# Nanobody replacements against a Streptomyces transcriptional activator domain

A helical tyrosine near the target's N-terminus is surrounded by three side chains of the starting nanobody's CDR2. A second helix, bearing two acidic residues, meets CDR1 and CDR3. The target is a bacterial transcriptional activator domain-containing protein from Streptomyces, possibly a single domain of it. All structures and binding outcomes here are computed predictions, and none comes from an assay.

Target: MPYLYYAVHKYPLRERFVWLLMLALYRSDRGNEALTVYADHRSRVVRELGAEPGQALRALQGRLLLQDPQLMVLSTLRQDSGAAGGPPTPFPESPLARQSPLR

Starting nanobody: QVQLQESGGGLVQAGGSLRLSCAASGTISSIHTMGWYRQAPGKEREFVATIYSIGFTYYADSVKGRFTISRDNAKNTVYLQMNSLKPEDTAVYYCAVKDFSRSGGFKITEYWGQGTQVTVSS

A model of the two together, with the target as the first chain:
């Protein structure tokens, strides 16, 4: 877990690291800390990119609020399938980008 | 609302030490991070150090090995021990706190102190 905090601090817009940290915190009986990590990330993405977090993070936040028991056994898939197409990933590499408001 | 009060700044000779304190008070929900930033005259505000509620710390490269951040959770207070001070450490040092509120819509609110002057003479 310390490595995930370092990774999120060093690469704060890499939503894969945020997702992994949130899940690790939840599995360690630290669900409130996982929610704070999400909220801090959302605040950063809104401020710096004018966007909301990506779908994978938004879905994880919702599942944390419901205390979804599947999160205890969810595979943290991130691997190249190696065969023909790009690897399947349940998690986008970059935060979602939105057009900035005209303000 | 959270109020932040910095103290411990001052004038010190190069090679000396200072300890900054920042006490958080008011309506505190759940502190996520406490940290220090600094701004030298004519420069942009820069990150110095942060400490997470669960104890992890992170430092700017320019201060690693010389500065130590710590916190006292009972007092909602963060400290910055600054050793081996250099003239380039001269700046206004700002305390910052990120507070998380479930009742406030699952939001982080960032609060800033008014700053404390640190001056390191050669």
């Amino acid at each position: 877990m310390p490595y995930l905090y370092y990774a999120v601090h060093k690469y704060p817009l890499r939503e894969r690291f945020v997702w992994l940290l949130m899940l690790a915190l939840y599995r360690s009986d630290r669900g409130n800390e996982a929610l704070t990590v999400y909220a801090d990330h959302r605040s950063r993405v809104v401020r710096e990119l004018g966007a909301e977090p990506g779908q994978a993070l938004r879905a994880l936040q919702g599942r944390l609020l419901l205390q979804d028991p599947q999160l205890m056994v969810l595979s943290t898939l991130r691997q190249d399938s190696g065969a023909a197409g790009g690897p399947p990933t349940p998690f986008p590499e970059s935060p979602l980008a939105r057009q900035s408001p005209l303000r | 609302q959270v109020q932040l009060q910095e103290s411990g700044g001052g004038l010190v000779q190069a090679g000396g030490s200072l300890r900054l304190s920042c006490a958080a008070s008011g309506t505190i929900s759940s502190i996520h991070t406490m940290g220090w930033y600094r701004q030298a005259p004519g420069k942009e505000r820069e990150f110095v150090a942060t400490i997470y509620s669960i104890g992890f710390t992170y430092y700017a490269d320019s201060v690693k090995g010389r500065f130590t951040i710590s916190r006292d959770n009972a007092k909602n207070t963060v400290y910055l021990q600054m050793n081996s001070l250099k003239p380039e450490d001269t700046a206004v040092y700002y305390c910052a706190v990120k507070d998380f509120s479930r009742s406030g819509g699952f939001k982080i609110t960032e609060y800033w102190g008014q700053g404390t002057q640190v001056t390191v003479s050669s």

Numbering is sequential along each chain, not by an antibody scheme. Replacements are always in the binder. Each mutant is built on and compared with the reference, the best design so far, initially the starting nanobody.

## 1. Y52G/F56W

In CDR2, Y52 rests against target Y5, and F56 against target P2 and Y5. The mutant's predicted interaction is far weaker than the reference's. No reliable pose emerges. Glycine removes a ring from Y5 while tryptophan adds bulk nearby, and either could spoil the fit.

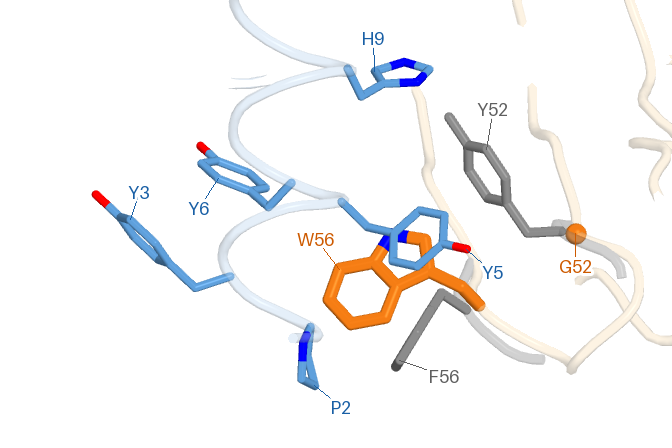
Y52G/F56W overlaid on the reference pose near target P2, Y5 and Y6, with old side chains gray, new ones orange and target residues blue. Here and below, any dashes link polar atoms that lie close in one sampled model; the discussion ignores those that don't recur across predictions.

## 2. I54T/K107R

I54 in CDR2 lies against target Y5 and E33, while K107 in CDR3 grazes target A39. This mutant should bind far less avidly than the reference. Its placement is uncertain. Since K107R keeps the charge at a marginal contact, the smaller, more polar threonine is the likelier cause.

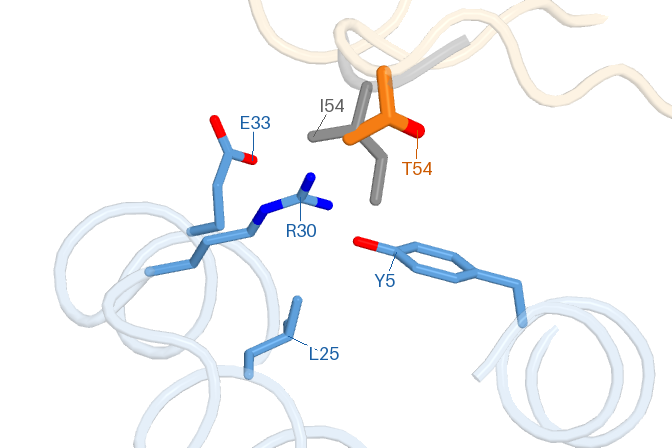
I54T overlaid on the reference pose near target Y5, R30 and E33.

## 3. H32R/I54T

H32 in CDR1 hydrogen-bonds to target T36 and contacts T36, V37 and D40; I54 touches target Y5 and E33. With these replacements, predicted affinity falls sharply. No dependable pose is found. The recurrence of I54T casts suspicion on it, although a long arginine may also fit poorly in place of histidine.

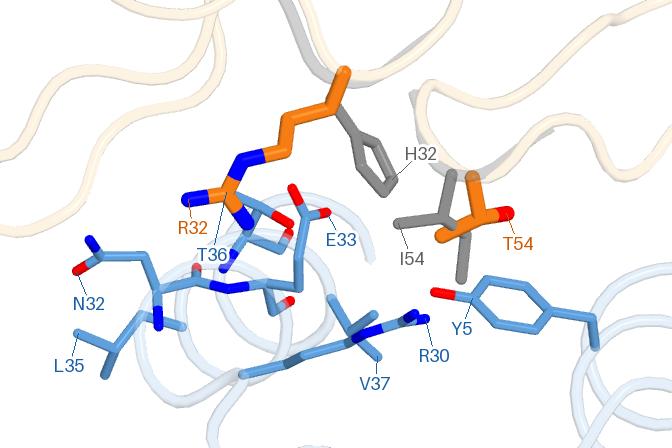
H32R/I54T overlaid on the reference pose near target Y5, E33, T36 and V37.

## 4. F106L/I108L

In CDR3, F106 meets target L35 and L65, and I108 meets target A39 and D40. Modelled binding gets much worse. The complex has no well-defined arrangement. Both positions stay hydrophobic, which suggests that shape matters at one or both.

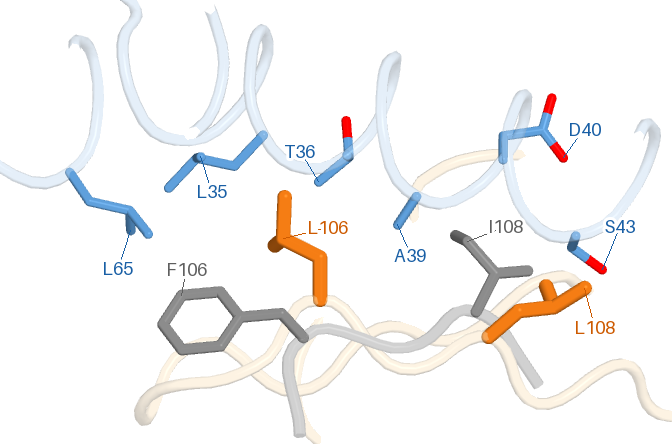
F106L/I108L overlaid on the reference pose near target L35, A39, D40 and L65.

## 5. T50N/S53K

In CDR2, T50 brushes target H9, and S53 hydrogen-bonds to target E33. The predicted outcome is a large loss of engagement. The binder cannot be placed with confidence. Lysine might have paired with E33, but opposite charge is evidently not enough here, and T50N may share the blame.

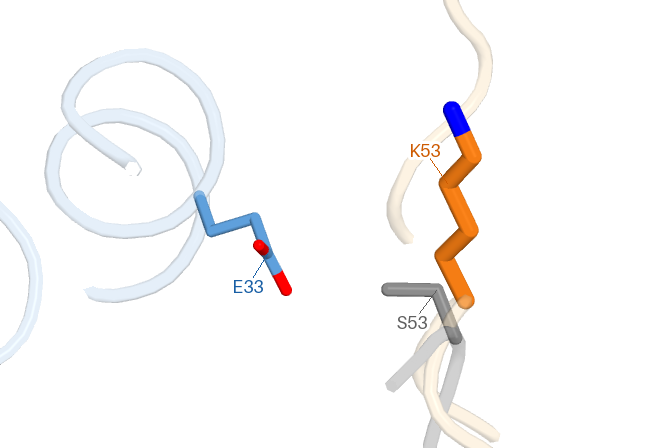
S53K beside target E33.

## 6. S30Y/Y58I

S30 in CDR1 makes no lasting target contact, while Y58 in CDR2 lies on target Y6 and H9. In the model, the pair favors complex formation, and the mutant becomes the reference. Binder Y30 hydrogen-bonds to target E33 and leans on T36, while I58 keeps both old contacts. The tyrosine's added reach plausibly explains the gain, though neither replacement is tested alone.

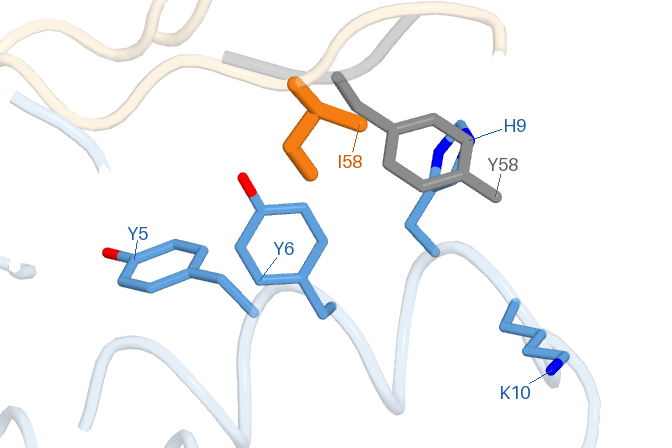
Y58I beside target Y5, Y6 and H9.

## 7. Y52M/I54H

Y52 touches target Y5, and I54 now spans target Y5, R30 and E33. The computed interaction loses much of its strength against the reference. No trustworthy pose results. A flexible methionine and a polar histidine may cover Y5 less well than the ring and branched chain they replace.

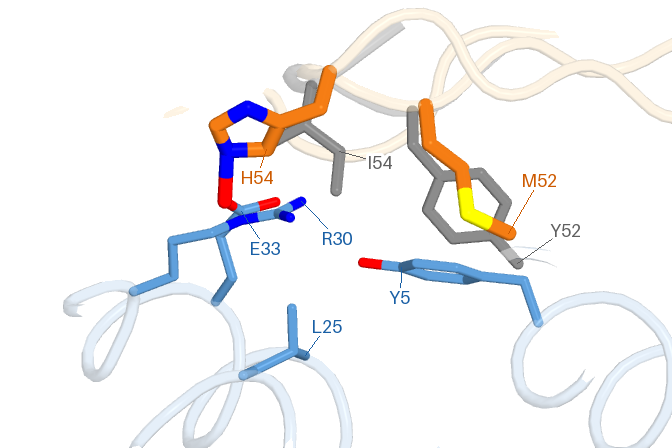
Y52M/I54H near target Y5, R30 and E33.

## 8. S53Q/F56I

S53 now only skims target E33, and F56 sits on target P2 and Y5. The mutant is expected to bind more avidly than the reference, and takes its place. Q53 and I56 keep the same partners, while binder Y30 gains a contact with target N32. A smaller residue at 56 may let the loops settle closer, but the contacts do not establish this.

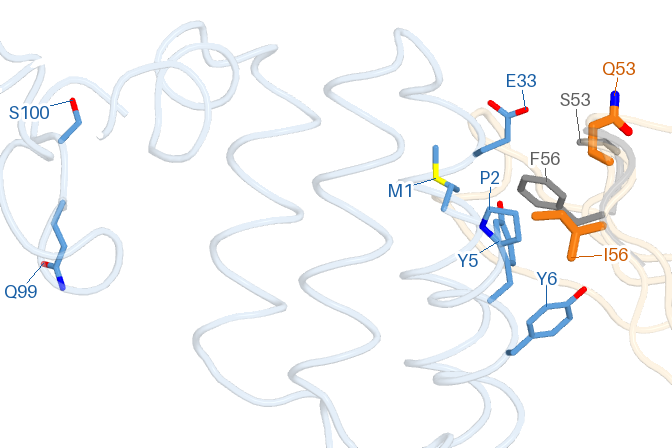
S53Q/F56I near target P2, Y5 and E33.

## 9. H32D/F106Y

H32 contacts target T36, V37 and D40, with a hydrogen bond to T36; F106 now touches only target L65. Predicted affinity drops steeply with this pair. The pose is unresolved. Aspartate would bring a negative charge close to target D40 and E33, making repulsion a reasonable explanation.

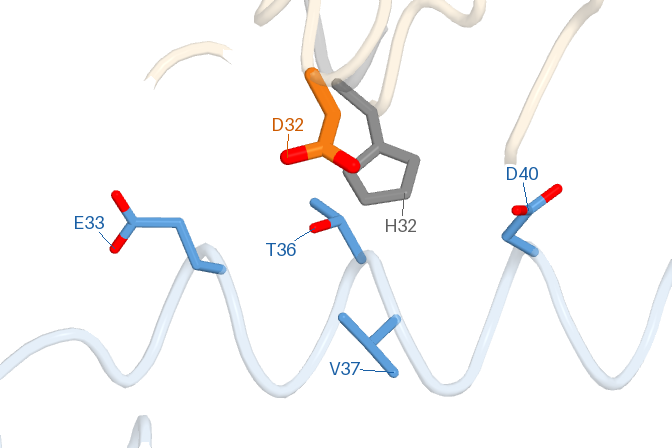
H32D overlaid on the reference pose near target E33, T36, V37 and D40.

## 10. T33S/F106Y

Binder T33 in CDR1 has no persistent target contact, and F106 rests on target L65. Here predicted binding gets better, and both replacements enter the reference. Y106 keeps L65, and S33 stays out of contact. Binder I56 gains target M1, while I58 loses target Y6. These small shifts do not clearly explain the gain, but tolerance of Y106 points to H32D as the problem in mutant 9.

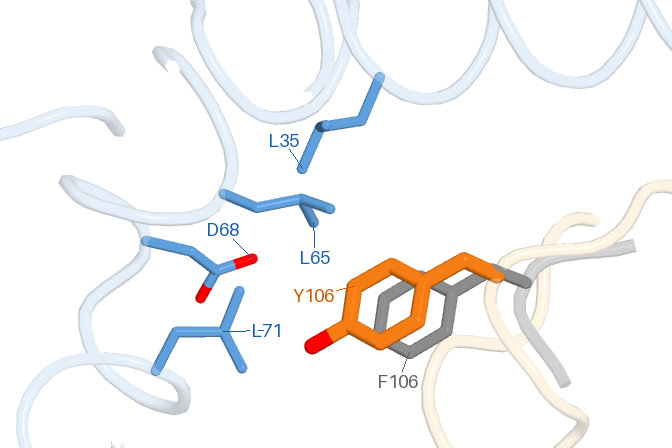
F106Y near target L35, L65, D68 and L71.

## 11. Y52L/Y106R

Y52 lies against target Y5, and Y106 against target L65. The computed result is a major loss of engagement. No credible pose remains. Both aromatic rings are gone, and charged arginine is probably a poor partner for a leucine surface.

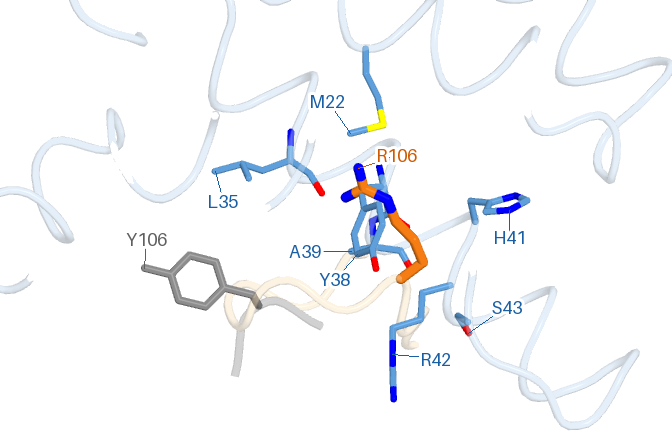
Y106R overlaid on the reference pose near target L35, Y38 and A39.

## 12. F100I/I108Y

F100 in CDR3 covers target L35, T36 and A39, while I108 contacts target A39 and D40. These replacements are predicted to strongly disfavor complex formation. I100 retains only T36 and Y108 only D40, although binder Y106 picks up L35. Both positions let go of A39, suggesting that swapping the large and small side chains breaks a close fit.

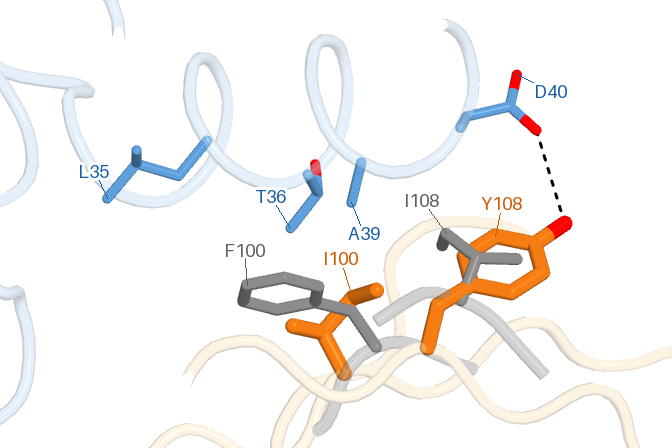
F100I/I108Y near target L35, T36, A39 and D40.

## 13. Y52F/I54D

Y52 and I54 share target Y5, with I54 also touching target R30 and E33. The modelled interaction is much weaker than the reference's. The binder finds no convincing position. Aspartate removes hydrophobic cover and puts a like charge near E33, a more drastic change than losing the tyrosine hydroxyl, though either may contribute.

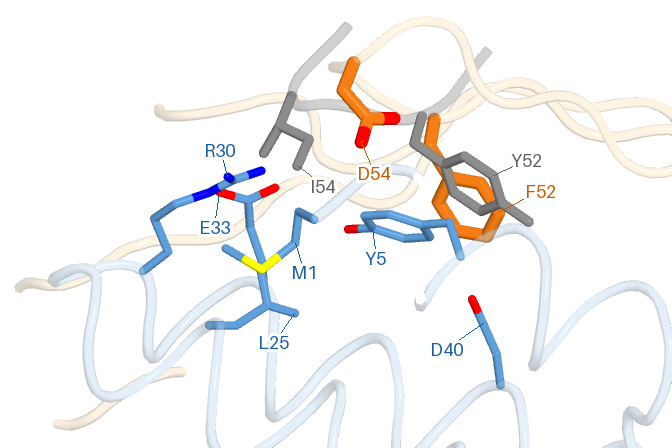
Y52F/I54D near target Y5, R30 and E33.

## 14. Y30H/Y106W

Binder Y30 lies on target N32 and T36 and hydrogen-bonds to E33; Y106 touches target L65. This mutant should bind less avidly than the reference. H30 keeps the hydrogen bond but loses both packing contacts. W106 still meets L65, and binder Q53 now presses on E33. Tyrosine at 30 therefore seems to offer more than a hydrogen bond, although the bulkier tryptophan may also carry a cost.

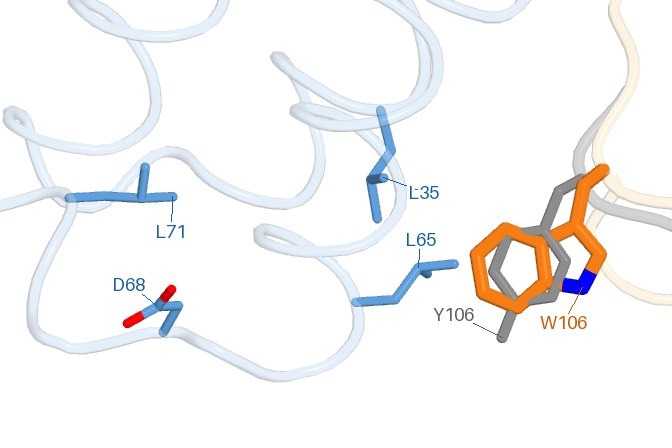
Y106W near target L35, L65, D68 and L71.

## 15. H32F/I56F

H32 rests on target T36, V37 and D40, and I56 on target M1, P2 and Y5. With phenylalanine at both positions, computed affinity falls a long way. Both rings keep those contacts and F32 adds target E33, while binder I58 loses its contact with target Y5. The contacts explain little of so large a drop. A nonpolar ring between two acids may be unfavorable, and I56F reverses part of mutant 8.

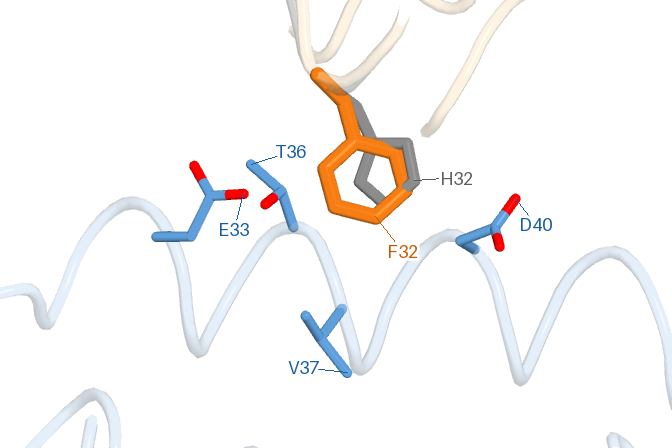
H32F near target E33, T36, V37 and D40.

## 16. Y52R/F100L

Y52 touches target Y5, while F100 spans target L35, T36 and A39. Binding is predicted to get far worse. There is no reliable pose to inspect. Leucine, like isoleucine earlier, may be too small to span that patch, and arginine puts a charge where a ring lay on Y5.

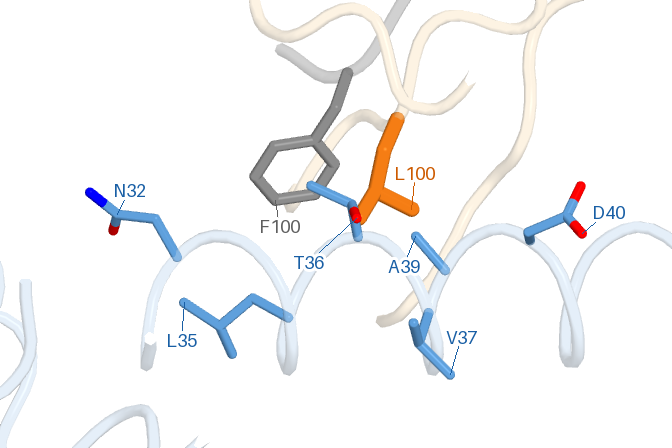
F100L overlaid on the reference pose near target L35, T36 and A39.

## 17. Y52F/I108N

Y52 contacts target Y5, and I108 contacts target A39 and D40. The expected outcome is a large loss of engagement. F52 stays on Y5, whereas N108 trades its packing for a hydrogen bond to the target's T36 backbone, and binder H32 loses D40. That bond appears to be poor compensation, although a role for the missing Y52 hydroxyl cannot be excluded.

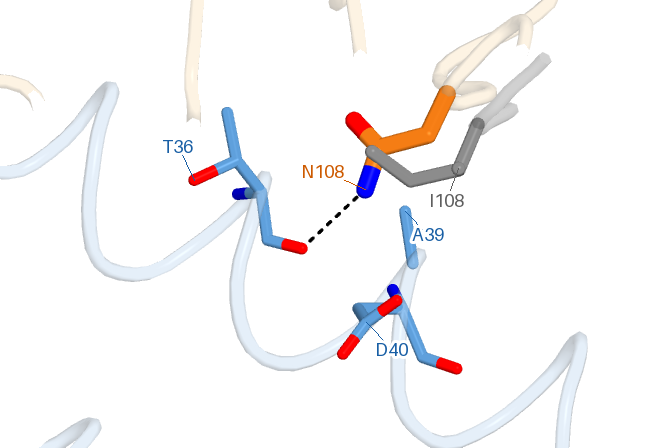
I108N near target T36, A39 and D40.

## The best design and the target's preferences

Mutant 10 is the best overall, carrying S30Y/T33S/S53Q/F56I/Y58I/F106Y. It has a confidently modelled interface and is predicted to bind far better than the starting nanobody.

Final nanobody: QVQLQESGGGLVQAGGSLRLSCAASGTISYIHSMGWYRQAPGKEREFVATIYQIGITIYADSVKGRFTISRDNAKNTVYLQMNSLKPEDTAVYYCAVKDFSRSGGYKITEYWGQGTQVTVSS

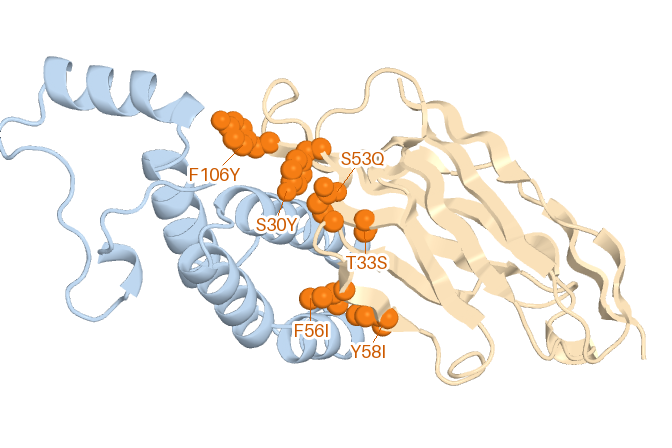
The final complex, with the target pale blue, the binder pale orange and side chains that differ from the start as orange spheres.

Around target Y5, the predictions favor binder tyrosine at 52 and isoleucine at 54, 56 and 58, with I58 and framework F47 meeting target H9. Along the target helix from N32 to D40, they favor binder Y30 for both packing and a hydrogen bond to E33, the polar ring of H32, and close hydrophobic cover from F100 and I108. Binder K98, never varied, forms a salt bridge with target D40 despite lying near R44. Against target L65, they favor tyrosine at 106, with phenylalanine also tolerated.

The predictions argue against acidic residues facing target E33 or D40, polar residues at binder 54, smaller aliphatic residues at 100, and exchanging packing for a lone hydrogen bond. Every mutant altering binder 32, 52, 54, 100 or 108 is predicted to bind far worse. Because all replacements come in pairs, these preferences for individual positions remain inferences.